Editing a nanobody against a cyanobacterial DUF2288 protein

The target was a DUF2288 domain-containing protein from an unclassified Cyanobacterium.

Target sequence: MSDLKTQLQEQIAEIDWKDLIPHAQRDVIIVVHDNLDLIEVANAIALNDTKTIENLISEQLIQKPNTEQLSQWNSQPTTQFQTVIVQPFVLIKNCQ

Starting nanobody, numbered sequentially along the chain: EVQLVESGGGLVQAGGSLRLSCVASGINSIPKYAAWYRQPPGNERDWVATIDLLSTTYADSVKGRFTVSRDNAKNTLYLQMNSLEPEDTATYYCWDAEYEIWGQGTLVTVSS

Predicted starting complex, target first:
Amino acid sequence: MSDLKTQLQEQIAEIDWKDLIPHAQRDVIIVVHDNLDLIEVANAIALNDTKTIENLISEQLIQKPNTEQLSQWNSQPTTQFQTVIVQPFVLIKNCQ
Amino acid sequence: EVQLVESGGGLVQAGGSLRLSCVASGINSIPKYAAWYRQPPGNERDWVATIDLLSTTYADSVKGRFTVSRDNAKNTLYLQMNSLEPEDTATYYCWDAEYEIWGQGTLVTVSS
Repeated sequence: MSDLKTQLQEQIAEIDWKDLIPHAQRDVIIVVHDNLDLIEVANAIALNDTKTIENLISEQLIQKPNTEQLSQWNSQPTTQFQTVIVQPFVLIKNCQ
Repeated sequence: EVQLVESGGGLVQAGGSLRLSCVASGINSIPKYAAWYRQPPGNERDWVATIDLLSTTYADSVKGRFTVSRDNAKNTLYLQMNSLEPEDTATYYCWDAEYEIWGQGTLVTVSS
């Protein structure tokens, strides 16, 4: 049985904002705080780790894109994000 | 086996309130993405509201009157309907995106 984190790491990709726009239009983008490991967050969501998810939400470490972010990214559509999918969500994190 | 069962429908006077429940069985998880739909008599099924991990959204026709919420400990999704109008009369369904399943529906009738 393959490790879920390994499967998530194999999925991770750097994607331009222009290619993420359809997901934003469906309101399924989750922005992960720069200080967090994208795969750890994705794993917690995929496994329904309720306490971790509730803590991430309450500390605003995962959020929907806000208006300022969307405006900025739409004006620079080649901005790249680390991206992983946890259906139906698309988790993104700024490339460092 | 995953099943959704709606309840709480009934007859209510215009201006009244009603709370619908959608109980999930066979699921040991937070509903990541779920929705309420309604089907008025003789019409197509219309979207009412969506709840996901981070947000809730509503159709314009119900915004301000309906509130969706959930109780993760009970695996239950709620639809609180206030200021009901006769045009809210419909069979209400819950839907879960992860399992792509519908409940069987609960009838709400709003009389004038």

All structures and binding effects here, however plausible, were computed rather than measured.

Step 1 put phenylalanine in place of the binder's Leu54, a CDR2 residue resting against the target's Ile30, Ile57, Ile62, Gln63 and Lys64. Versus the starting design, the variant was predicted to bind tighter, and it became the running best. The ring touched the same residues and probably filled this isoleucine-rich patch more fully. Elsewhere, the binder's Lys32, Ala97 and Glu98 picked up the target's Phe89, Pro88 and Gln87 respectively, while its Asp52 left Phe89 and its Ser55 lost a hydrogen bond to Lys64.

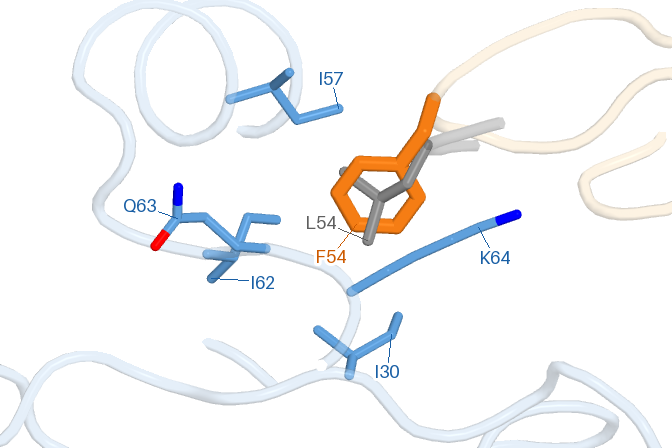
Phenylalanine in place of Leu54 beside target Ile30, Ile57 and Ile62, with the old side chain gray, the new one orange and target residues blue. Throughout, dashed lines are the polar contacts of just the one model drawn; the text counts only contacts that most of the models share.

Step 2 tried phenylalanine in place of Asp52 in CDR2, which formed a salt bridge with the target's Lys64 while sitting near its similarly charged Asp27. This seemed to leave predicted affinity far lower. No reliable binding mode emerged, suggesting that the salt bridge was worth more than relief from the repulsion.

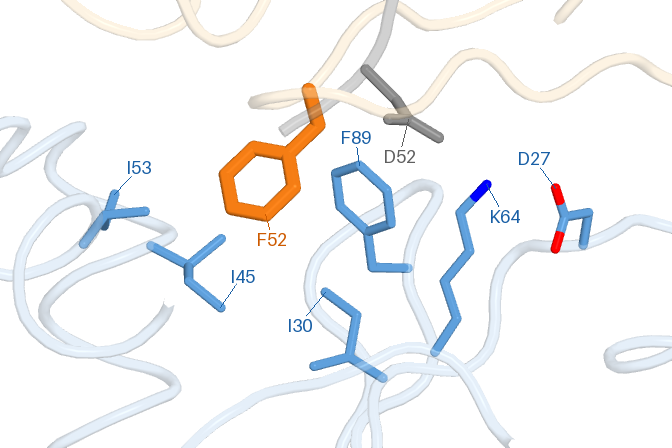
Phenylalanine in place of Asp52, near target Asp27, Lys64 and Phe89.

Step 3 used serine in place of the binder's Phe54, which covered the target's isoleucine patch. With this edit, binding was expected to be much poorer. The complex could not be modelled convincingly, presumably because a small polar side chain left that greasy surface uncovered.

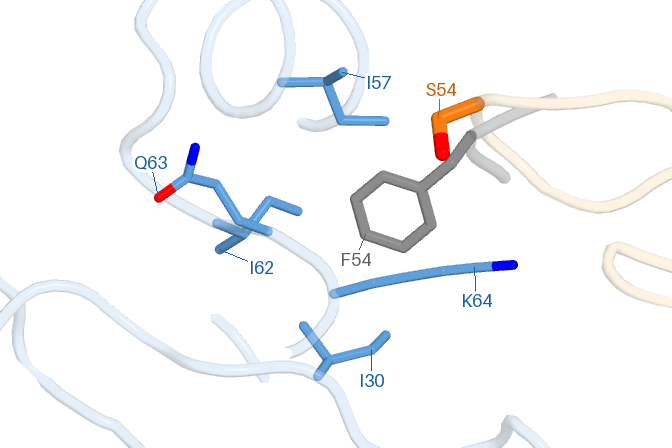
Serine in place of Phe54, laid onto the earlier pose beside target Ile30, Ile57 and Ile62.

Step 4 placed leucine in place of Lys32 in CDR1, which lay against the target's Ile45 and Phe89. The edit was computed to be unfavorable for binding. Leucine kept Ile45 but traded Phe89 for Asn48, and the binder's Glu98 lost the target's Gln87. Lysine's long carbon chain can do hydrophobic work too, and may have suited this surface better than a shorter, branched one.

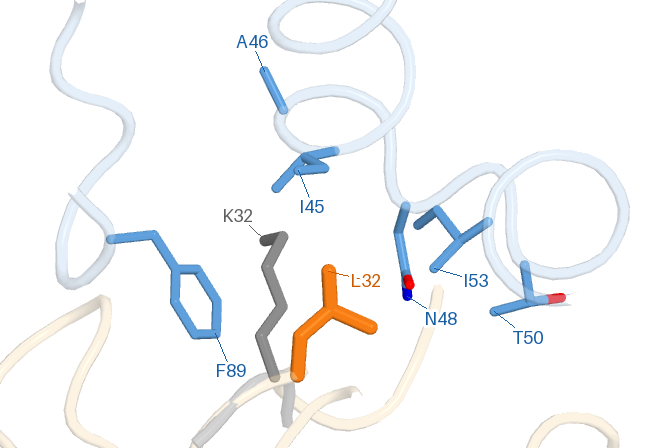
Leucine in place of Lys32, near target Ile45, Asn48 and Phe89.

Step 5 brought asparagine in place of the binder's Phe54, the ring on the target's isoleucines. Introduced into this binder, it severely impaired predicted binding. The placement became uncertain, probably because an amide gives up its hydrogen bonds to water and gets none back from hydrocarbon.

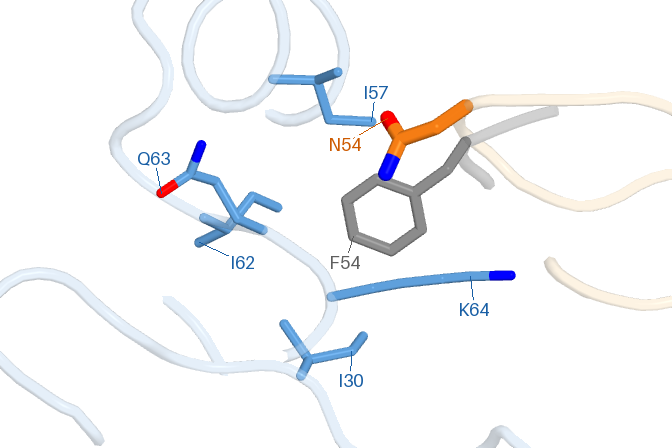
Asparagine in place of Phe54, laid onto the earlier pose beside target Ile30, Ile57 and Ile62.

Step 6 tested aspartate in place of Tyr33 in CDR1, which leaned on the target's Val28, Pro88 and Phe89. Against the running best, the variant was predicted to bind far more weakly. It had no dependable pose. The edit likely cost nonpolar contact while bringing negative charge toward the target's Asp27.

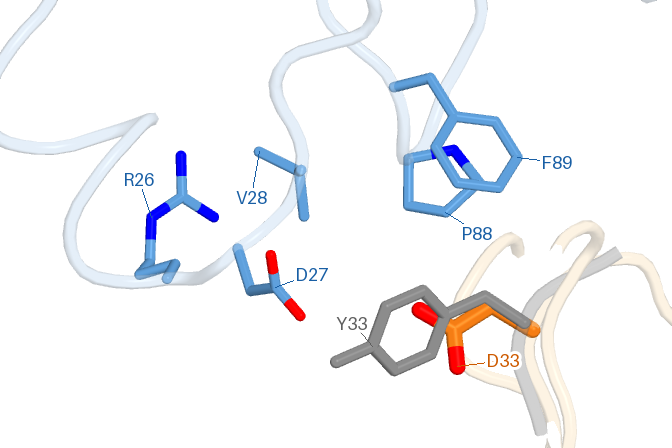
Aspartate in place of Tyr33, near target Asp27, Val28, Pro88 and Phe89.

Step 7 put lysine in place of Leu53 in CDR2, which touched the target's Ile45 and Phe89. That appeared to leave modelled affinity much lower. No clear docking was found, and burying a charge against these nonpolar residues was the likely trouble.

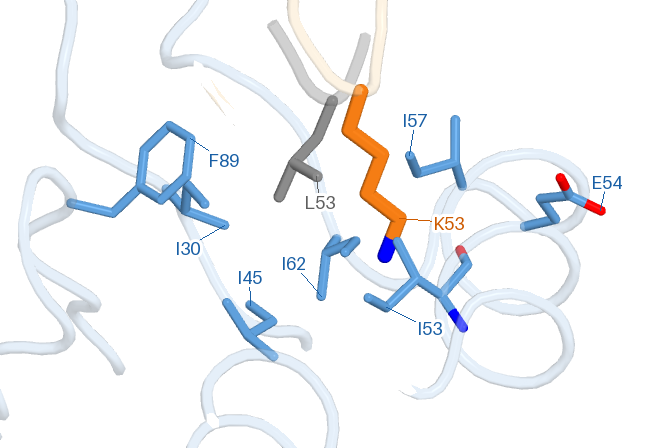
Lysine in place of Leu53, laid onto the earlier pose near target Ile45, Ile53 and Phe89.

Step 8 tried threonine in place of the binder's Ile30, a CDR1 residue that only grazed the target's Asn48 and Thr50. With this edit, binding was predicted to be better, and the variant became the running best. Threonine just brushed Asn48, and the binder's Glu98 gained the target's Pro88. A smaller polar residue may suit this polar edge, though such faint contacts hardly explained the gain.

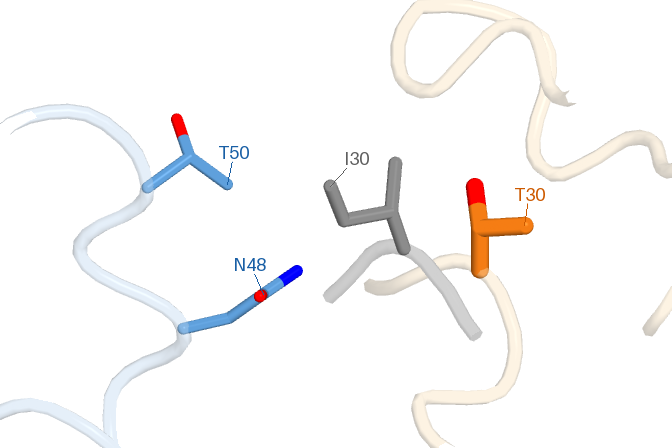
Threonine in place of the binder's Ile30, near target Asn48 and Thr50.

Step 9 used lysine in place of the binder's Asp52, the partner of the target's Lys64 and neighbor of its Asp27. The reversal was computed to be highly unfavorable for binding. The pose became unreliable, so any attraction to Asp27 apparently could not make up for turning the salt bridge into a repulsion.

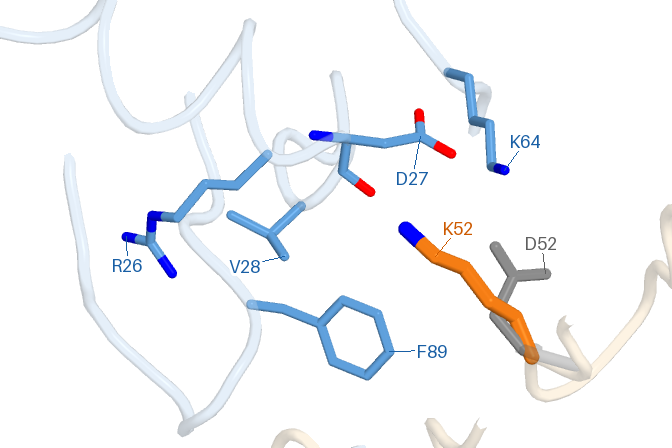
Lysine in place of Asp52, laid onto the earlier pose near target Asp27 and Lys64.

Step 10 had threonine in place of the binder's Phe54, still seated on the isoleucine patch. In this binder, the edit greatly impaired predicted binding. No trustworthy complex resulted; even with its methyl group, threonine was probably too short and polar to replace the ring.

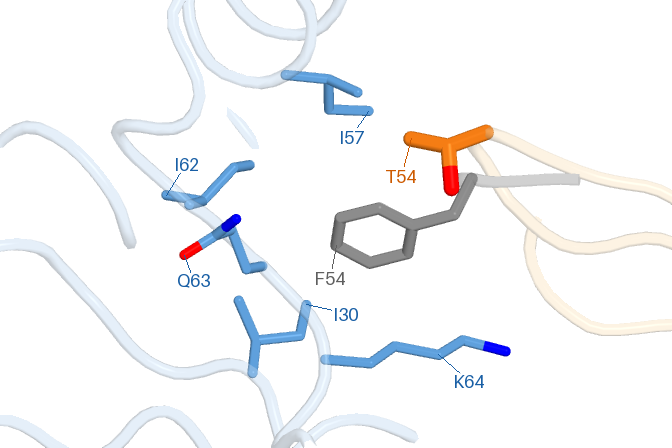
Threonine in place of Phe54, laid onto the earlier pose beside target Ile30, Ile57 and Ile62.

Step 11 put serine in place of the binder's Thr30, which lightly touched the target's Asn48. The variant and the running best were predicted to bind about equally, so threonine stayed. A backbone hydrogen bond formed between Ser30 and Asn48, and the binder's Lys32 also reached Asn48, but its Glu98 lost the target's Pro88. These small shifts may have cancelled out.

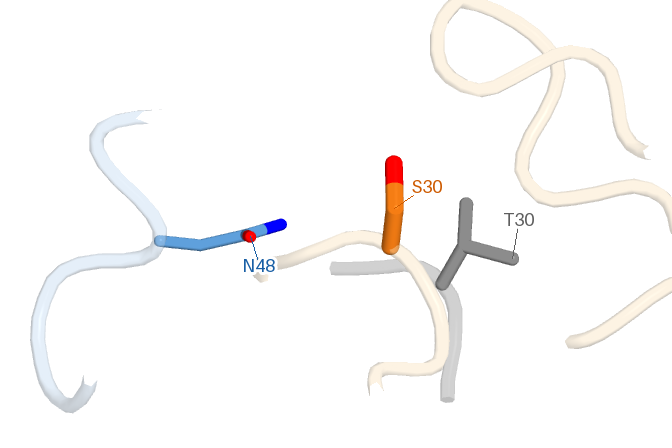
Serine in place of Thr30, beside target Asn48.

Step 12 combined arginine in place of Tyr33 with glutamine in place of Glu98 in CDR3. The tyrosine had touched the target's Val28, Pro88 and Phe89, and the glutamate its Gln87 and Pro88. The pair seemed to leave predicted affinity higher, making this the running best. Arg33 kept the tyrosine's partners, formed a salt bridge with Asp27 and hydrogen-bonded to the backbone of Arg26 and Asp27, although it came near the positive Lys64. Gln98 held only Gln87, and the binder's Ser29 and Leu53 lost the target's Asn48 and Ile45 respectively. Arginine's nonpolar stem and charged tip looked well matched to the site, but neither edit was tested alone.

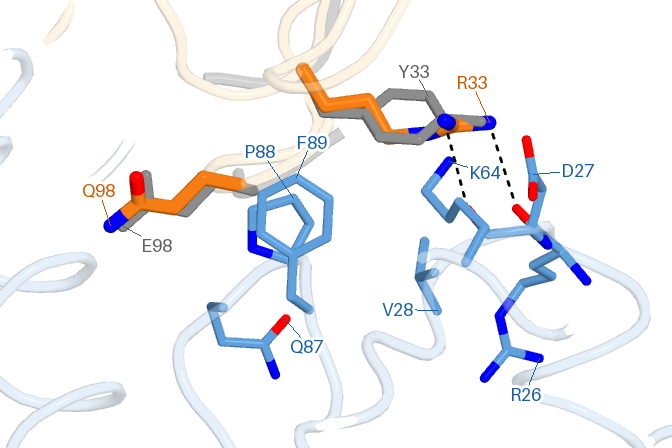
Arginine in place of Tyr33 and glutamine in place of Glu98, near target Arg26, Asp27, Gln87 and Pro88.

Step 13 paired glutamate in place of Asp52, which touched the target's Lys64 and Phe89, with valine in place of Phe54 on the isoleucine patch. With both edits made, binding was expected to be far poorer. No credible pose was obtained. Valine may have been too small, or glutamate too long for the salt bridge, and the effects could not be separated.

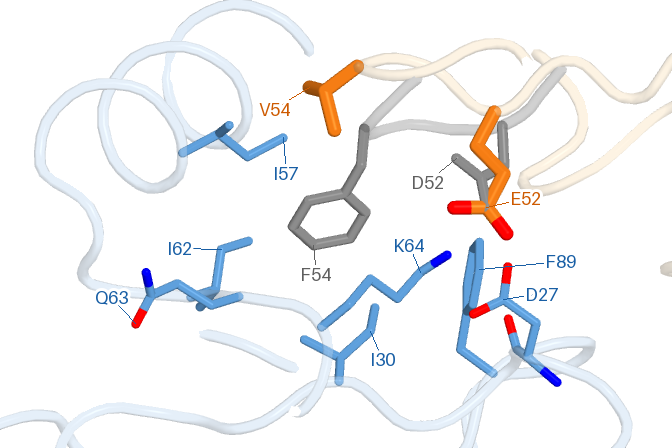
Glutamate in place of Asp52 and valine in place of Phe54, laid onto the earlier pose near target Ile57, Lys64 and Phe89.

Step 14 combined valine in place of Arg33, which gripped the target's Arg26 to Val28 loop along with Pro88 and Phe89, and glutamate in place of Gln98, which touched its Gln87. Together they were computed to be very unfavorable for binding. Val33 reached only Pro88 and Phe89, while Glu98 kept Gln87. Losing the arginine's polar bonds was a plausible cause, though the returning negative charge could have contributed.

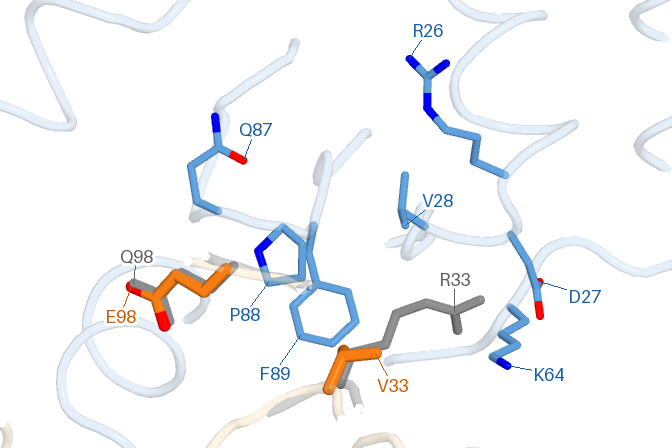
Valine in place of Arg33 and glutamate in place of Gln98, near target Asp27, Gln87, Pro88 and Phe89.

Step 15 revisited serine in place of the binder's Phe54, whose contacts with the isoleucine patch were unchanged. Introduced into the updated binder, it sharply impaired predicted binding. The pose was again uncertain, suggesting that the gains elsewhere had not made the ring dispensable.

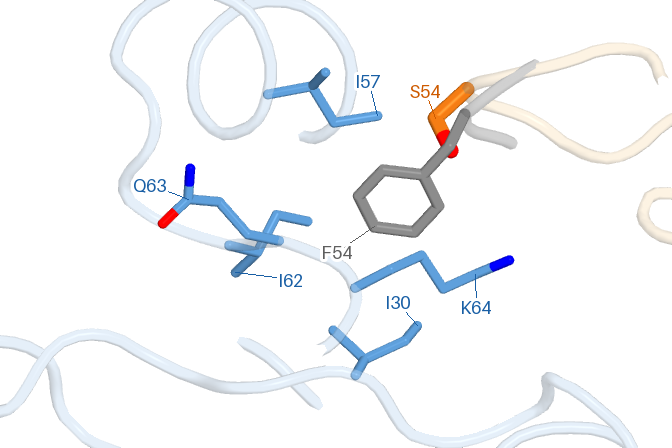
Serine in place of Phe54, laid onto the earlier pose beside target Ile30, Ile57 and Ile62.

Step 16 tried phenylalanine in place of the binder's Gln98, next to the target's Gln87. Compared with the running best, the variant was predicted to bind much more weakly. The ring still touched Gln87, so the contacts did not explain the drop; perhaps it found little nonpolar surface to bury.

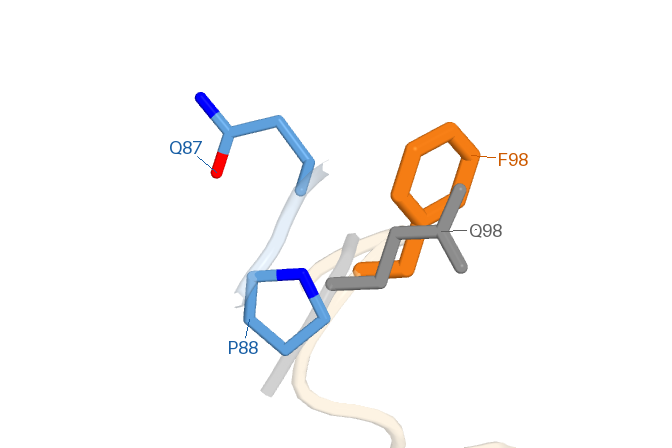
Phenylalanine in place of Gln98, near target Gln87 and Pro88.

Step 17 used histidine in place of the binder's Leu53, which by then touched only the target's Phe89. This appeared to leave computed affinity far lower. The binder could not be placed with confidence, and as with lysine, polar atoms probably sat badly in this hydrophobic spot.

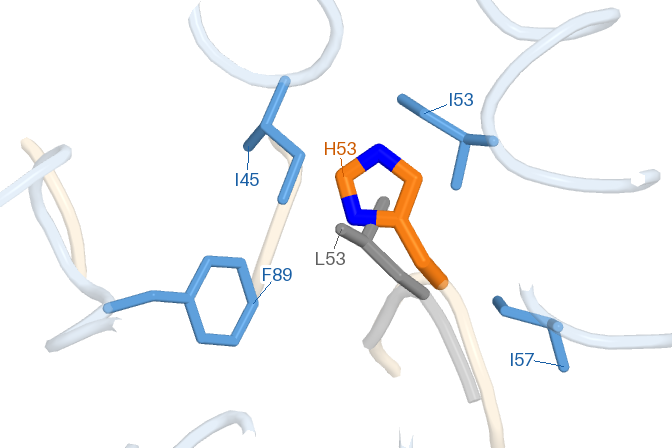
Histidine in place of Leu53, laid onto the earlier pose near target Ile45, Ile53 and Phe89.

Step 18 returned to leucine in place of the binder's Lys32, which now spanned the target's Ile45, Pro88 and Phe89. With this edit, binding was expected to be much poorer. Leucine exchanged Pro88 for Asn48, while the binder's Leu53 gained the target's Ile53. Lysine's reach or charge may have mattered, but the contacts did not account for so large a loss.

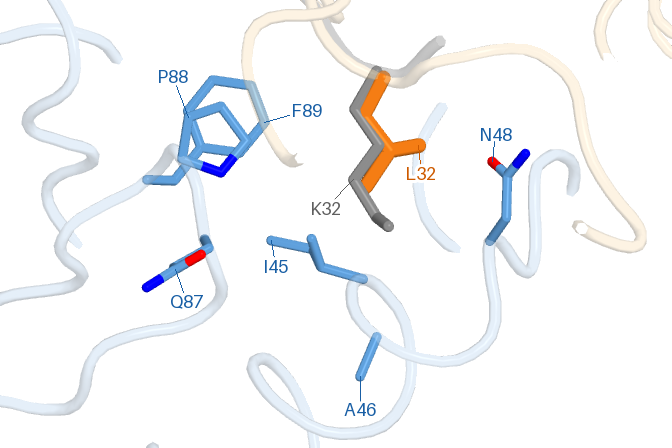
Leucine in place of Lys32, near target Ile45, Asn48, Pro88 and Phe89.

Step 19 put glutamate in place of Ser55 in CDR2, which had no consistent contact with the target. The edit was predicted to be favorable for binding and was kept. Glu55 joined Asp52 in forming a salt bridge to the target's Lys64, which apparently outweighed its closeness to Asp27. The binder's Ser29 also regained the target's Asn48.

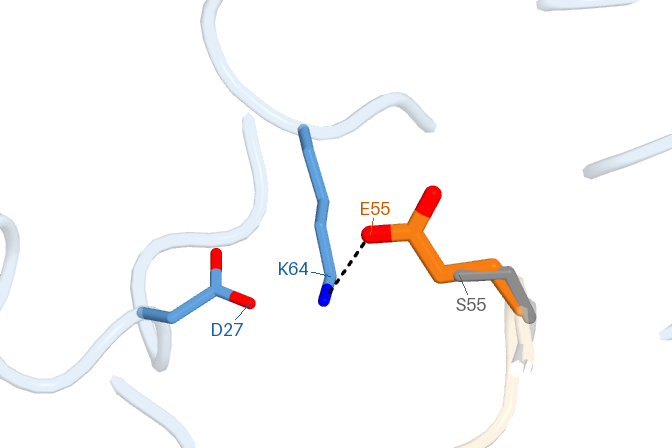
Glutamate in place of Ser55, near target Asp27 and Lys64.

That variant was the overall best, carrying Thr30, Arg33, Phe54, Glu55 and Gln98. It had a confidently modelled interface and was predicted to bind far better than the starting nanobody.

Final sequence: EVQLVESGGGLVQAGGSLRLSCVASGINSTPKRAAWYRQPPGNERDWVATIDLFETTYADSVKGRFTVSRDNAKNTLYLQMNSLEPEDTATYYCWDAQYEIWGQGTLVTVSS

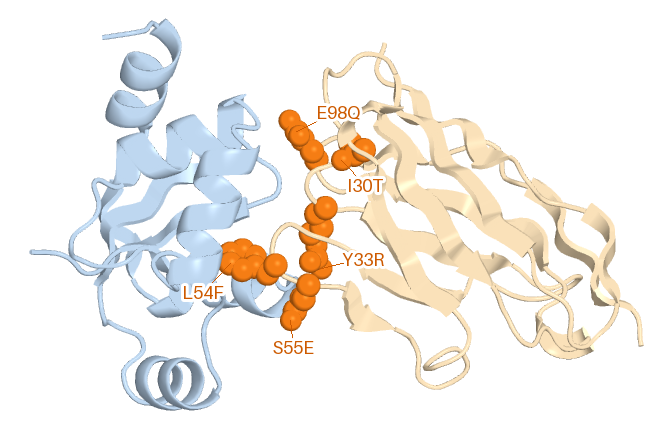
The final complex, with the target pale blue, the binder pale orange and side chains that differ from the start as orange spheres.

For this target, the predictions favored a large hydrophobic residue at binder position 54, best of all phenylalanine among those tried, over the target's Ile30, Ile57 and Ile62, with leucine at binder position 53 against its Phe89. They favored the binder's Asp52 and Glu55 facing the target's Lys64, and a long lysine at position 32 across its Ile45, Pro88 and Phe89. Arginine at 33, reaching the target's Asp27, was favored in combination with glutamine at 98 beside its Gln87, and a small hydroxyl-bearing residue suited binder position 30. They argued against small polar residues at 54, charged or polar ones at 53, losing the acid at 52, aspartate at 33, leucine at 32 and phenylalanine at 98.